# Fitting a minibinder to a carboxymuconolactone decarboxylase

How does a small protein grip a mostly helical surface where greasy side chains lie among lysines and asparagines? Covering nonpolar atoms can pay, but a polar group stripped of water usually needs a new partner. That was the problem posed by this site on a carboxymuconolactone decarboxylase from Bacillota. All the structures and outcomes here came from computation, and none was measured.

The target sequence, possibly a single domain: MAITDFSKEYHESMFPGYESKFLETDPEFIEFFYNFAFDEVVKQDNLDDHTRMIAIIATLIGCRGIDEFKAIVPAALNFGVTPVEVKEIVYQSVVYLGIGRVFPFLKIYNFICNICIC

The starting 70-residue minibinder: SSELQRLLLNALIGNEKAEDEVAERIKKPGSRARLVAFLRSVIPDRDDISDGMSDDELQAILKQAVKDYQ

In silico complex, binder last:
Amino acid sequence: MAITDFSKEYHESMFPGYESKFLETDPEFIEFFYNFAFDEVVKQDNLDDHTRMIAIIATLIGCRGIDEFKAIVPAALNFGVTPVEVKEIVYQSVVYLGIGRVFPFLKIYNFICNICIC
Amino acid sequence: SSELQRLLLNALIGNEKAEDEVAERIKKPGSRARLVAFLRSVIPDRDDISDGMSDDELQAILKQAVKDYQ
Repeated sequence: MAITDFSKEYHESMFPGYESKFLETDPEFIEFFYNFAFDEVVKQDNLDDHTRMIAIIATLIGCRGIDEFKAIVPAALNFGVTPVEVKEIVYQSVVYLGIGRVFPFLKIYNFICNICIC
Repeated sequence: SSELQRLLLNALIGNEKAEDEVAERIKKPGSRARLVAFLRSVIPDRDDISDGMSDDELQAILKQAVKDYQ
């Protein structure tokens, strides 16, 4: 397995202490995906982490990536995206996707928001 | 943001160590009240969740809530 140190560090910063189950079943896929997504793309460095997380959240809502959204929103909050920014992204997507496609994401956001209001 | 908030966010993404660290953090009364408030908000049909529960009971409820989220 030749996942780069930069990729491991960036992935760890998003998902502290998490290890993908695909490492056991699909190690070559994980190597290529991690090194592209968390090293080569990130090193282009034309988006800061805050802006990158916003773009990822919008993309996941758009492609109905509910499980990925469940993981990405906590990671984005760790990178300094605010709860009101996430809420606004969810709201803004309704005019392009329709409320029926967006409601599941609003429900996940509302769950997470209970942590941040305290 | 508070240390409890950080631990809870990390628990949601699968960090079992962060989840276990909640037990130590809630020995402080303010953190305990915050965990109780969170759990009551996300499990509204559990009206028995209160500051009077043991730490082990609250931790077990948290573990299940994290599993259900994931």

At the outset, binder helices 1, 3 and 4 faced target residues including Lys70, Pro74, Phe111 and Ile115. Each candidate was made from, and compared with, the best design so far, called the reference. Substitutions always refer to the binder.

## 1. p.Gln5Leu/p.Asn10Asp

In helix 1, Gln5 lay against target Ile115 and Cys116, while Asn10 touched target Pro16 and hydrogen-bonded to Asn78. The candidate was predicted to bind far worse, with no reliable placement on the target. Losing an amide or adding a charge could have been responsible.

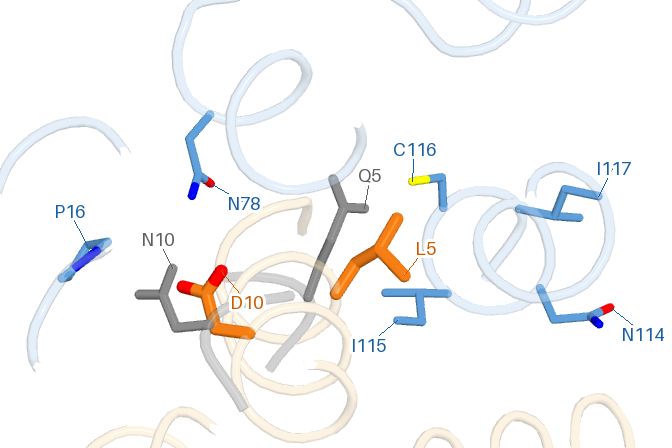
Substitutions p.Gln5Leu/p.Asn10Asp, overlaid on the earlier pose near target Asn78 and Ile115, with old side chains gray, new ones orange and target residues blue. The close-ups each come from a single predicted structure, whose polar contacts are dashed; a bond that most other predictions lack is treated as absent in the text.

## 2. p.Leu9Met/p.Tyr69Trp

Leu9, in helix 1, contacted target Pro74, Leu77 and Ile115. Tyr69, in helix 4, hydrogen-bonded with target Lys70 and rested against it, Ile108, Phe111 and Ile112. Predicted binding was far worse, and the pose became uncertain. Tryptophan may have been too bulky, though methionine could share the blame.

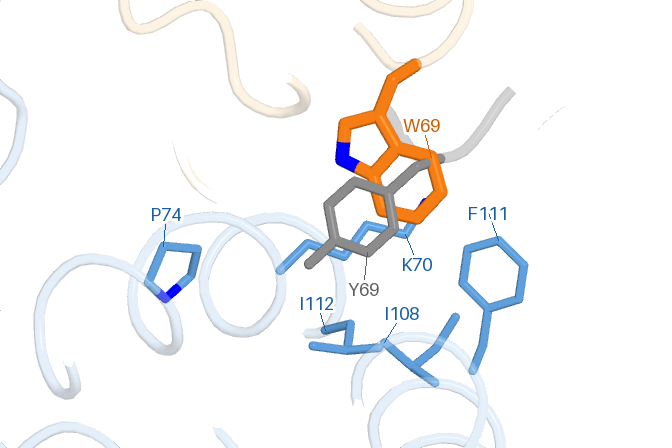
Substitution p.Tyr69Trp beside target Lys70, Ile108 and Phe111.

## 3. p.Leu9Phe

Here Leu9 alone changed, amid target Pro74, Leu77 and Ile115. This candidate was predicted to bind far worse and could not be placed with confidence. Both residues are hydrophobic, so the broad, rigid ring probably had the less suitable shape.

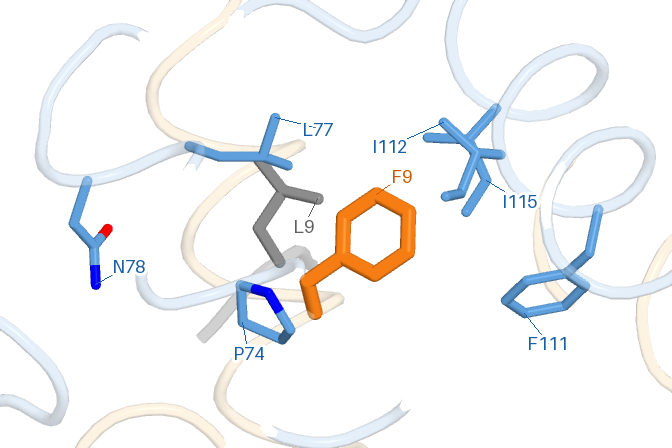
Substitution p.Leu9Phe among target Pro74, Leu77 and Ile115.

## 4. p.Leu8Phe

Next door in helix 1, Leu8 leaned on target Ile115. With phenylalanine there, the design was predicted to bind far worse. No dependable pose emerged; perhaps the ring crowded the target or the binder's own helices.

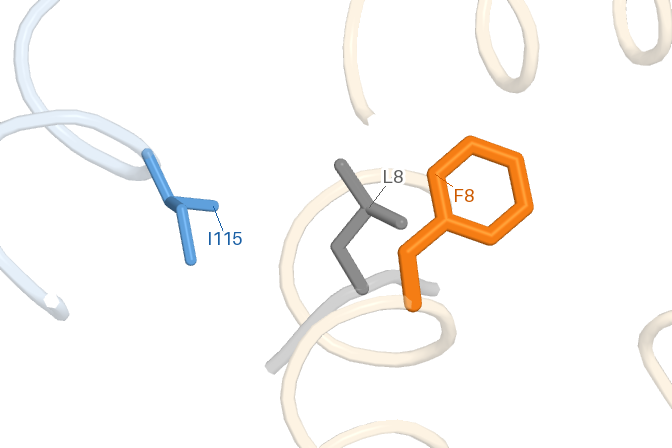
Substitution p.Leu8Phe next to target Ile115.

## 5. p.Gln5Glu/p.Leu8Val/p.Ser41Asn/p.Tyr69Glu

Gln5 and Leu8 met target Ile115, Ser41 in helix 3 met Asn114, and Tyr69 lay between Lys70 and Phe111. The predicted binding was far worse, without a trustworthy arrangement. Placing carboxylates against nonpolar surface was plausibly costly, but no substitution was isolated.

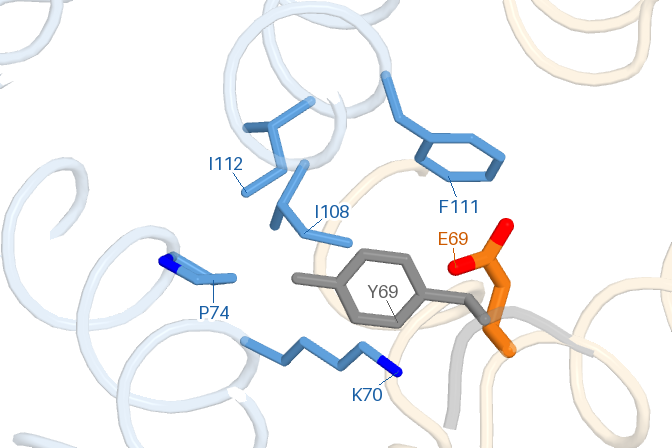
Substitution p.Tyr69Glu, overlaid on the earlier pose near target Lys70 and Phe111.

## 6. p.Ala65Val

Ala65, in helix 4, only grazed target Phe111. The candidate was predicted to bind better and became the reference. Valine now sat against the ring, suggesting that its extra methyl groups filled a small gap.

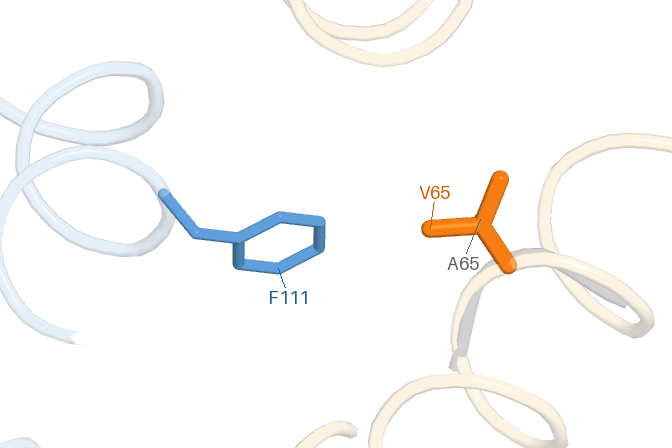
Substitution p.Ala65Val beside target Phe111.

## 7. p.Phe38Leu/p.Tyr69Asn

Phe38, in helix 3, covered target Phe111, Asn114 and Ile115, while Tyr69 touched Lys70, Phe111 and Ile112. Together the substitutions were predicted to make binding far worse, leaving the pose unresolved. Both shrank side chains around Phe111, which may have left it poorly covered.

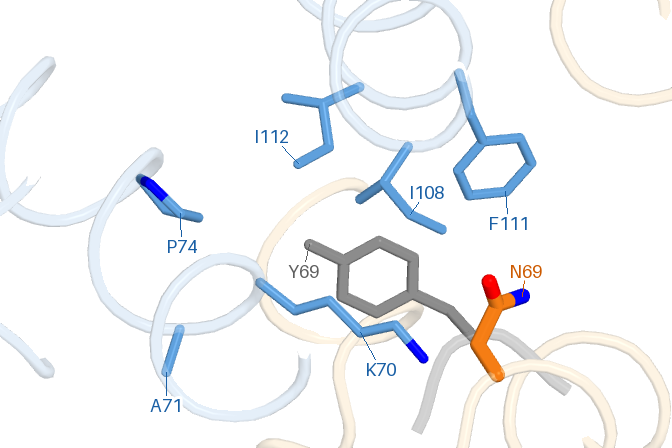
Substitution p.Tyr69Asn near target Lys70, Phe111 and Ile112.

## 8. p.Ile13Pro/p.Val42Ile

Ile13, in helix 1, contacted target Phe15, Ala71 and Pro74; Val42, in helix 3, contacted Phe111 and Asn114. This pair was predicted to bind far worse, with no convincing pose. Proline lacks the backbone hydrogen that helices use, making it the likelier, though unproven, cause.

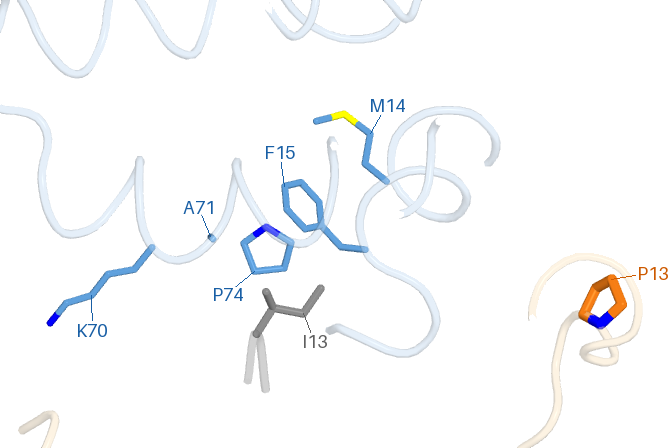
Substitution p.Ile13Pro, overlaid on the earlier pose near target Phe15, Ala71 and Pro74.

## 9. p.Arg6Lys/p.Asn10Phe/p.Tyr69Phe

Arg6, in helix 1, brushed target Asn78, to which Asn10 hydrogen-bonded. Tyr69 donated a hydrogen bond to the backbone of target Lys70. The candidate was predicted to bind far worse.

Yet binder Lys6 bonded to Asn78, and Phe10 spread over target Met14, Pro16, Pro74 and Asn78. Phe69 lacked the hydroxyl for the bond to Lys70's backbone. Elsewhere, binder Ile13 lost Pro74, Asn15 lost Gly17 and Val65 lost Phe111. The new contacts apparently did not repay the losses.

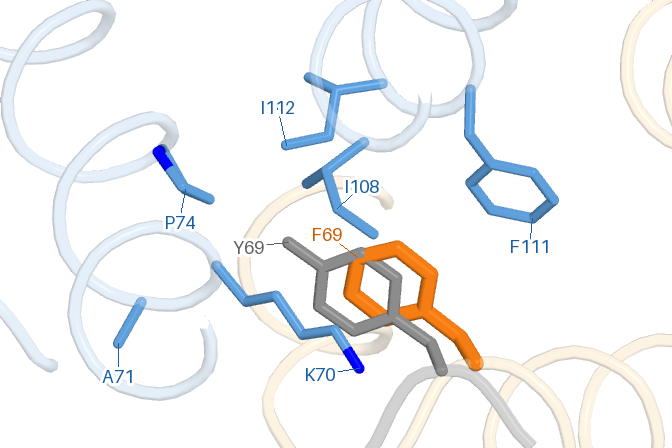
Substitution p.Tyr69Phe beside target Lys70, Ile108 and Phe111.

## 10. p.Tyr69His

This time Tyr69 changed alone, where it lay against target Lys70, Phe111 and Ile112. Histidine gave a design predicted to bind far worse, and its position was uncertain. A smaller, more polar ring probably suited these greasy neighbors poorly.

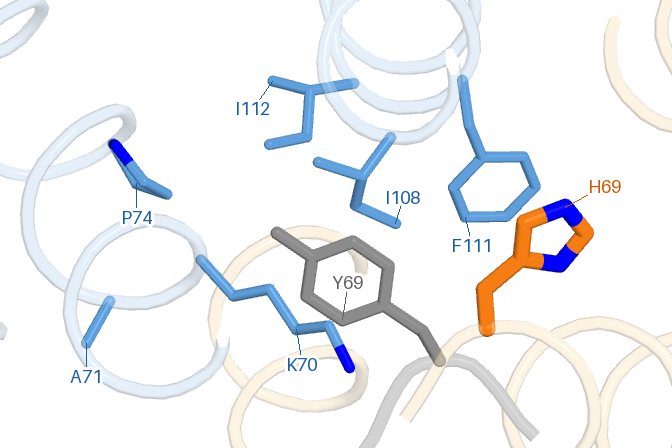
Substitution p.Tyr69His near target Lys70, Phe111 and Ile112.

## 11. p.Gln5Met/p.Leu12Val/p.Arg34Leu

Gln5 touched target Ile115 and Cys116, and Leu12, also in helix 1, touched Phe111 and Ile115. Arg34, in helix 3, hydrogen-bonded to the Ile115 backbone. Binding was predicted to be far worse, and no credible pose remained. Valine has less reach, and leucine's side chain cannot make arginine's bond; either might have mattered, as might methionine.

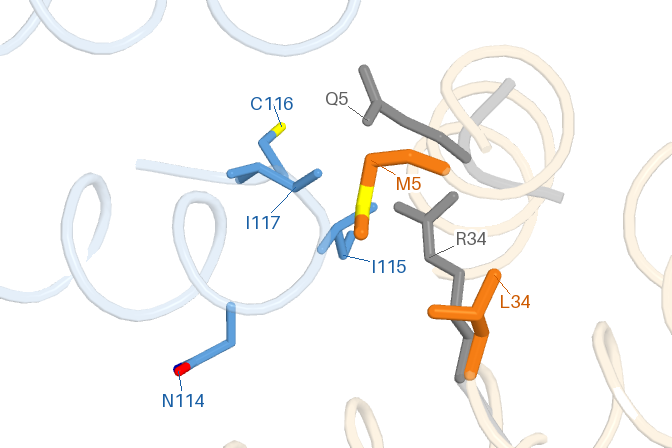
Substitutions p.Gln5Met/p.Arg34Leu, overlaid on the earlier pose near target Ile115 and Cys116.

## 12. p.Ile13Gln/p.Val22Ala/p.Leu35Val/p.Ser41Ala

Ile13 rested on target Phe15, Ala71 and Pro74, and Ser41 on Asn114. Val22 in helix 2 and Leu35 in helix 3 had no lasting target contact. The candidate was predicted to bind better, and all these substitutions passed into the reference.

Gln13 still touched Phe15 and Pro74 but also hydrogen-bonded to the backbones of target Met14 and Ala71. Ala41 stayed against Asn114, while binder Asn10 lost its bond to Asn78. Glutamine may have helped by satisfying exposed backbone groups, though it was never tested alone.

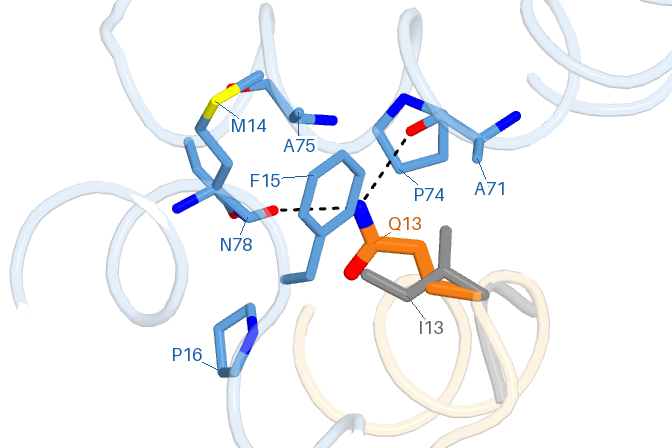
Substitution p.Ile13Gln among target Met14, Phe15, Ala71 and Pro74.

## 13. p.Glu19Leu/p.Arg25Met/p.Gly52Glu

Glu19 and Arg25 in helix 2, and Gly52 in a loop, made no persistent contact with the target. Their replacement was predicted to make binding better, giving a new reference. The new residues stayed off the target too, although binder Gln13 gained contact with Ala71. The contacts did little to explain this result.

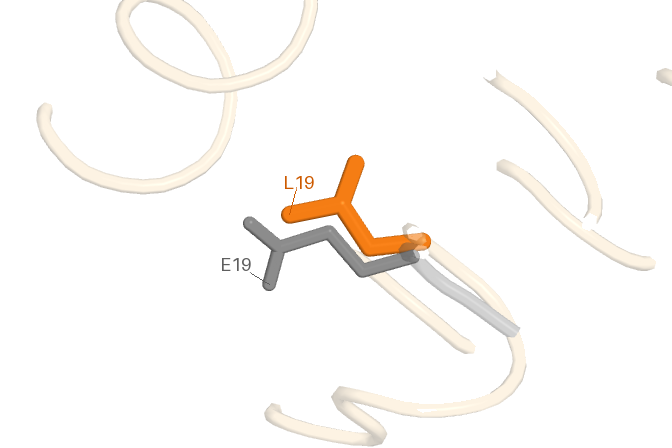
Substitution p.Glu19Leu, with no target residue close enough to draw.

## 14. p.Phe38Met/p.Val65Pro

Both Phe38 and Val65 pressed on target Phe111, with Phe38 also reaching Asn114 and Ile115. The candidate was predicted to bind far worse and had no well-defined pose. Proline may have distorted helix 4, and this pairing could not reveal methionine's own effect.

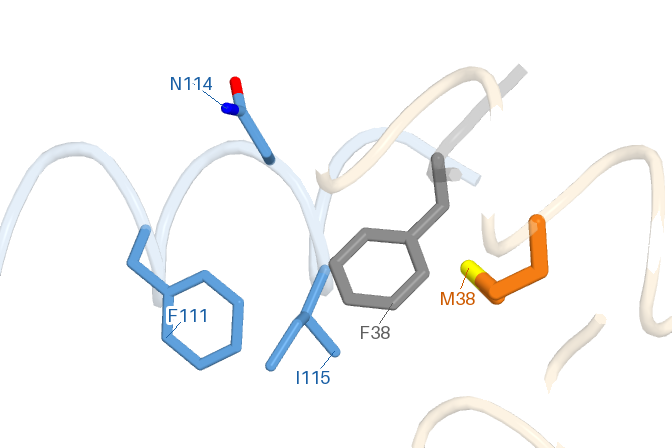
Substitution p.Phe38Met near target Phe111, Asn114 and Ile115.

## 15. p.Phe38Met/p.Tyr69Met

Phe38 again started against target Phe111, Asn114 and Ile115. Tyr69 was bonded to Lys70 and also touched Ile108, Phe111 and Ile112. This design was predicted to bind better and took over as the reference.

Met38 kept the old contacts and added target Cys118. Met69 left Lys70 and lay against Lys107, Ile108 and Phe111. Binder Leu12 gave up Ile115 but picked up Ile112 and Lys70, bonding to the lysine through its own backbone. Binder Leu9 lost Leu77, and Asn10 lost Pro16. Flexible, nonpolar methionines may have let the interface resettle, but the credit belonged to the pair. The result also pointed toward proline as the trouble in candidate 14.

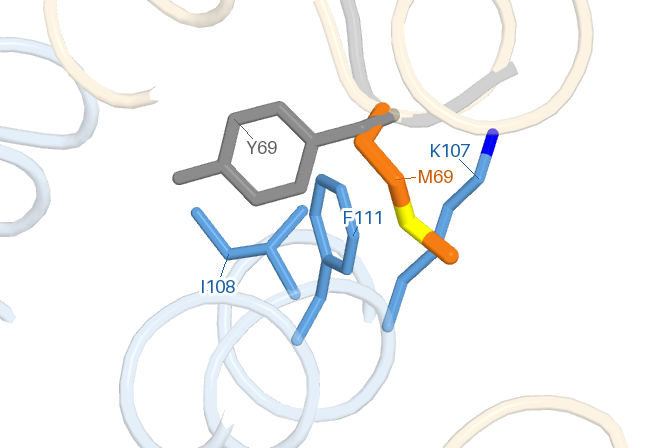
Substitution p.Tyr69Met near target Lys107, Ile108 and Phe111, with the old binder overlaid on the new pose.

## 16. p.Leu12Phe/p.Met38Phe/p.Ala41Met/p.Met69Phe

Leu12, Met38 and Met69 surrounded target Phe111, Leu12 was also bonded to Lys70, and Ala41 skimmed Asn110 and Asn114. The candidate was predicted to bind worse.

The pose shifted. Phe12 added Ile108 but lost the Lys70 bond, which Phe69's backbone took up. Phe38 kept its partners, Met41 reached target Ile117, and Phe69 lost Lys107 and Ile108. Despite gains elsewhere, binder Gln13 and Arg34 lost the bonds they had by then formed to the backbones of target Asp67 and Cys118, respectively. The added bulk may have displaced them.

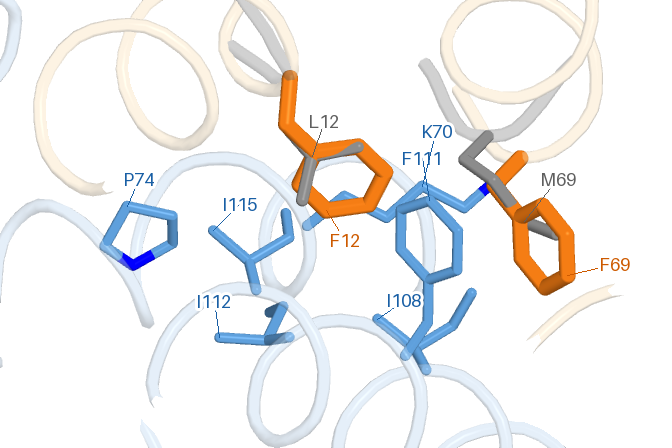
Substitutions p.Leu12Phe/p.Met69Phe near target Lys70, Ile108 and Phe111, with the old binder overlaid on the new pose.

## 17. p.Gln13Trp/p.Met38Gly/p.Ala41Tyr/p.Asp68Tyr

Gln13 hydrogen-bonded to target Asp67's backbone, Met38 spanned Phe111 to Cys118, and Ala41 hardly reached Asn114. The backbone of Asp68, in helix 4, bonded to target Lys107. Far worse binding was predicted for this combination.

Trp13 contacted target Phe15, Tyr18, Ala71 and Pro74 and bonded to Lys70's backbone, while Tyr41 met Asn114. However, Gly38 kept only faint contact, Tyr68 lost the Lys107 bond, and binder Leu12 left Lys70. Extra surface at the edges seemingly could not offset a hollowed center.

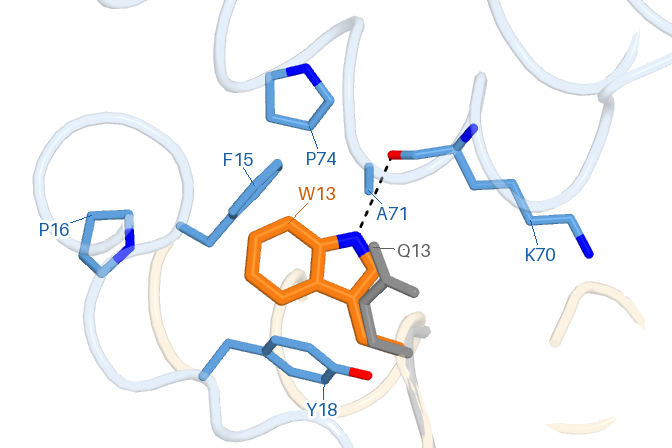
Substitution p.Gln13Trp near target Phe15, Tyr18 and Pro74, with the old binder overlaid on the new pose.

## 18. p.Gln5Tyr/p.Met38Phe/p.Val66Leu

Gln5 lay on target Ile115 and Cys116, while Met38 and helix 4's Val66 both met Phe111. The candidate was predicted to bind far worse, with no secure placement. Every side chain grew, so crowding was plausible, although Phe38 had been tolerated in earlier references.

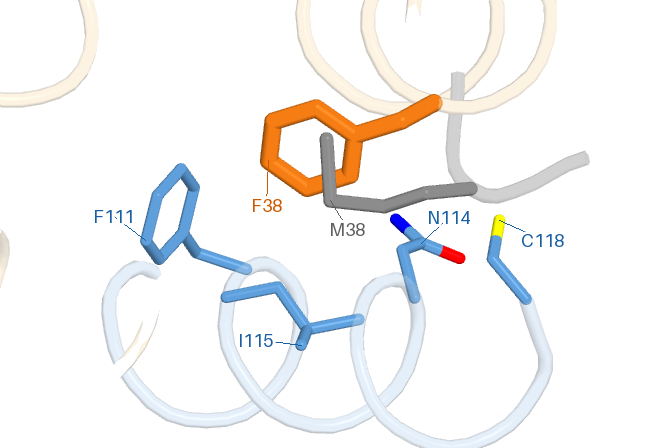
Substitution p.Met38Phe near target Phe111, Asn114, Ile115 and Cys118.

## What this target asked of a binder

The best design was candidate 15, which also carried the substitutions of candidates 6, 12 and 13. It was predicted to bind far better than the start, through a confidently modelled interface.

Its sequence: SSELQRLLLNALQGNEKALDEAAEMIKKPGSRARVVAMLRAVIPDRDDISDEMSDDELQAILKQVVKDMQ

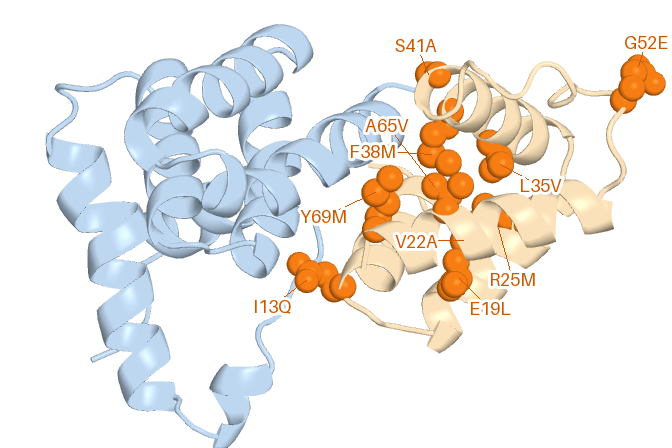
The whole final complex, with the target pale blue, the binder pale orange and side chains that differ from the start as orange spheres.

The predictions favored a close cluster of medium-sized nonpolar side chains around target Phe111, supplied by binder Leu12, Met38, Val42, Val65, Val66 and Met69. Binder Leu8 and Leu9 covered target Ile115, with Leu9 also reaching Pro74. Only the gain from Val65 was isolated; the methionines were favored together.

Around that core, the preferred design used long polar side chains to reach the target's backbone: Gln13 to Asp67, and Arg34 to Cys118. Binder backbone groups at positions 12 and 70 bonded to target Lys70, and at position 68 to Lys107. Gln5 remained against target Ile115 and Cys116; every candidate replacing it fared worse, though always with other changes.

The clearest things to avoid were phenylalanine at binder position 8 or 9 and histidine at 69, each unfavorable alone. With less certainty, the predictions argued against helical prolines, charge at 69, glycine at 38 and several bulky additions at once.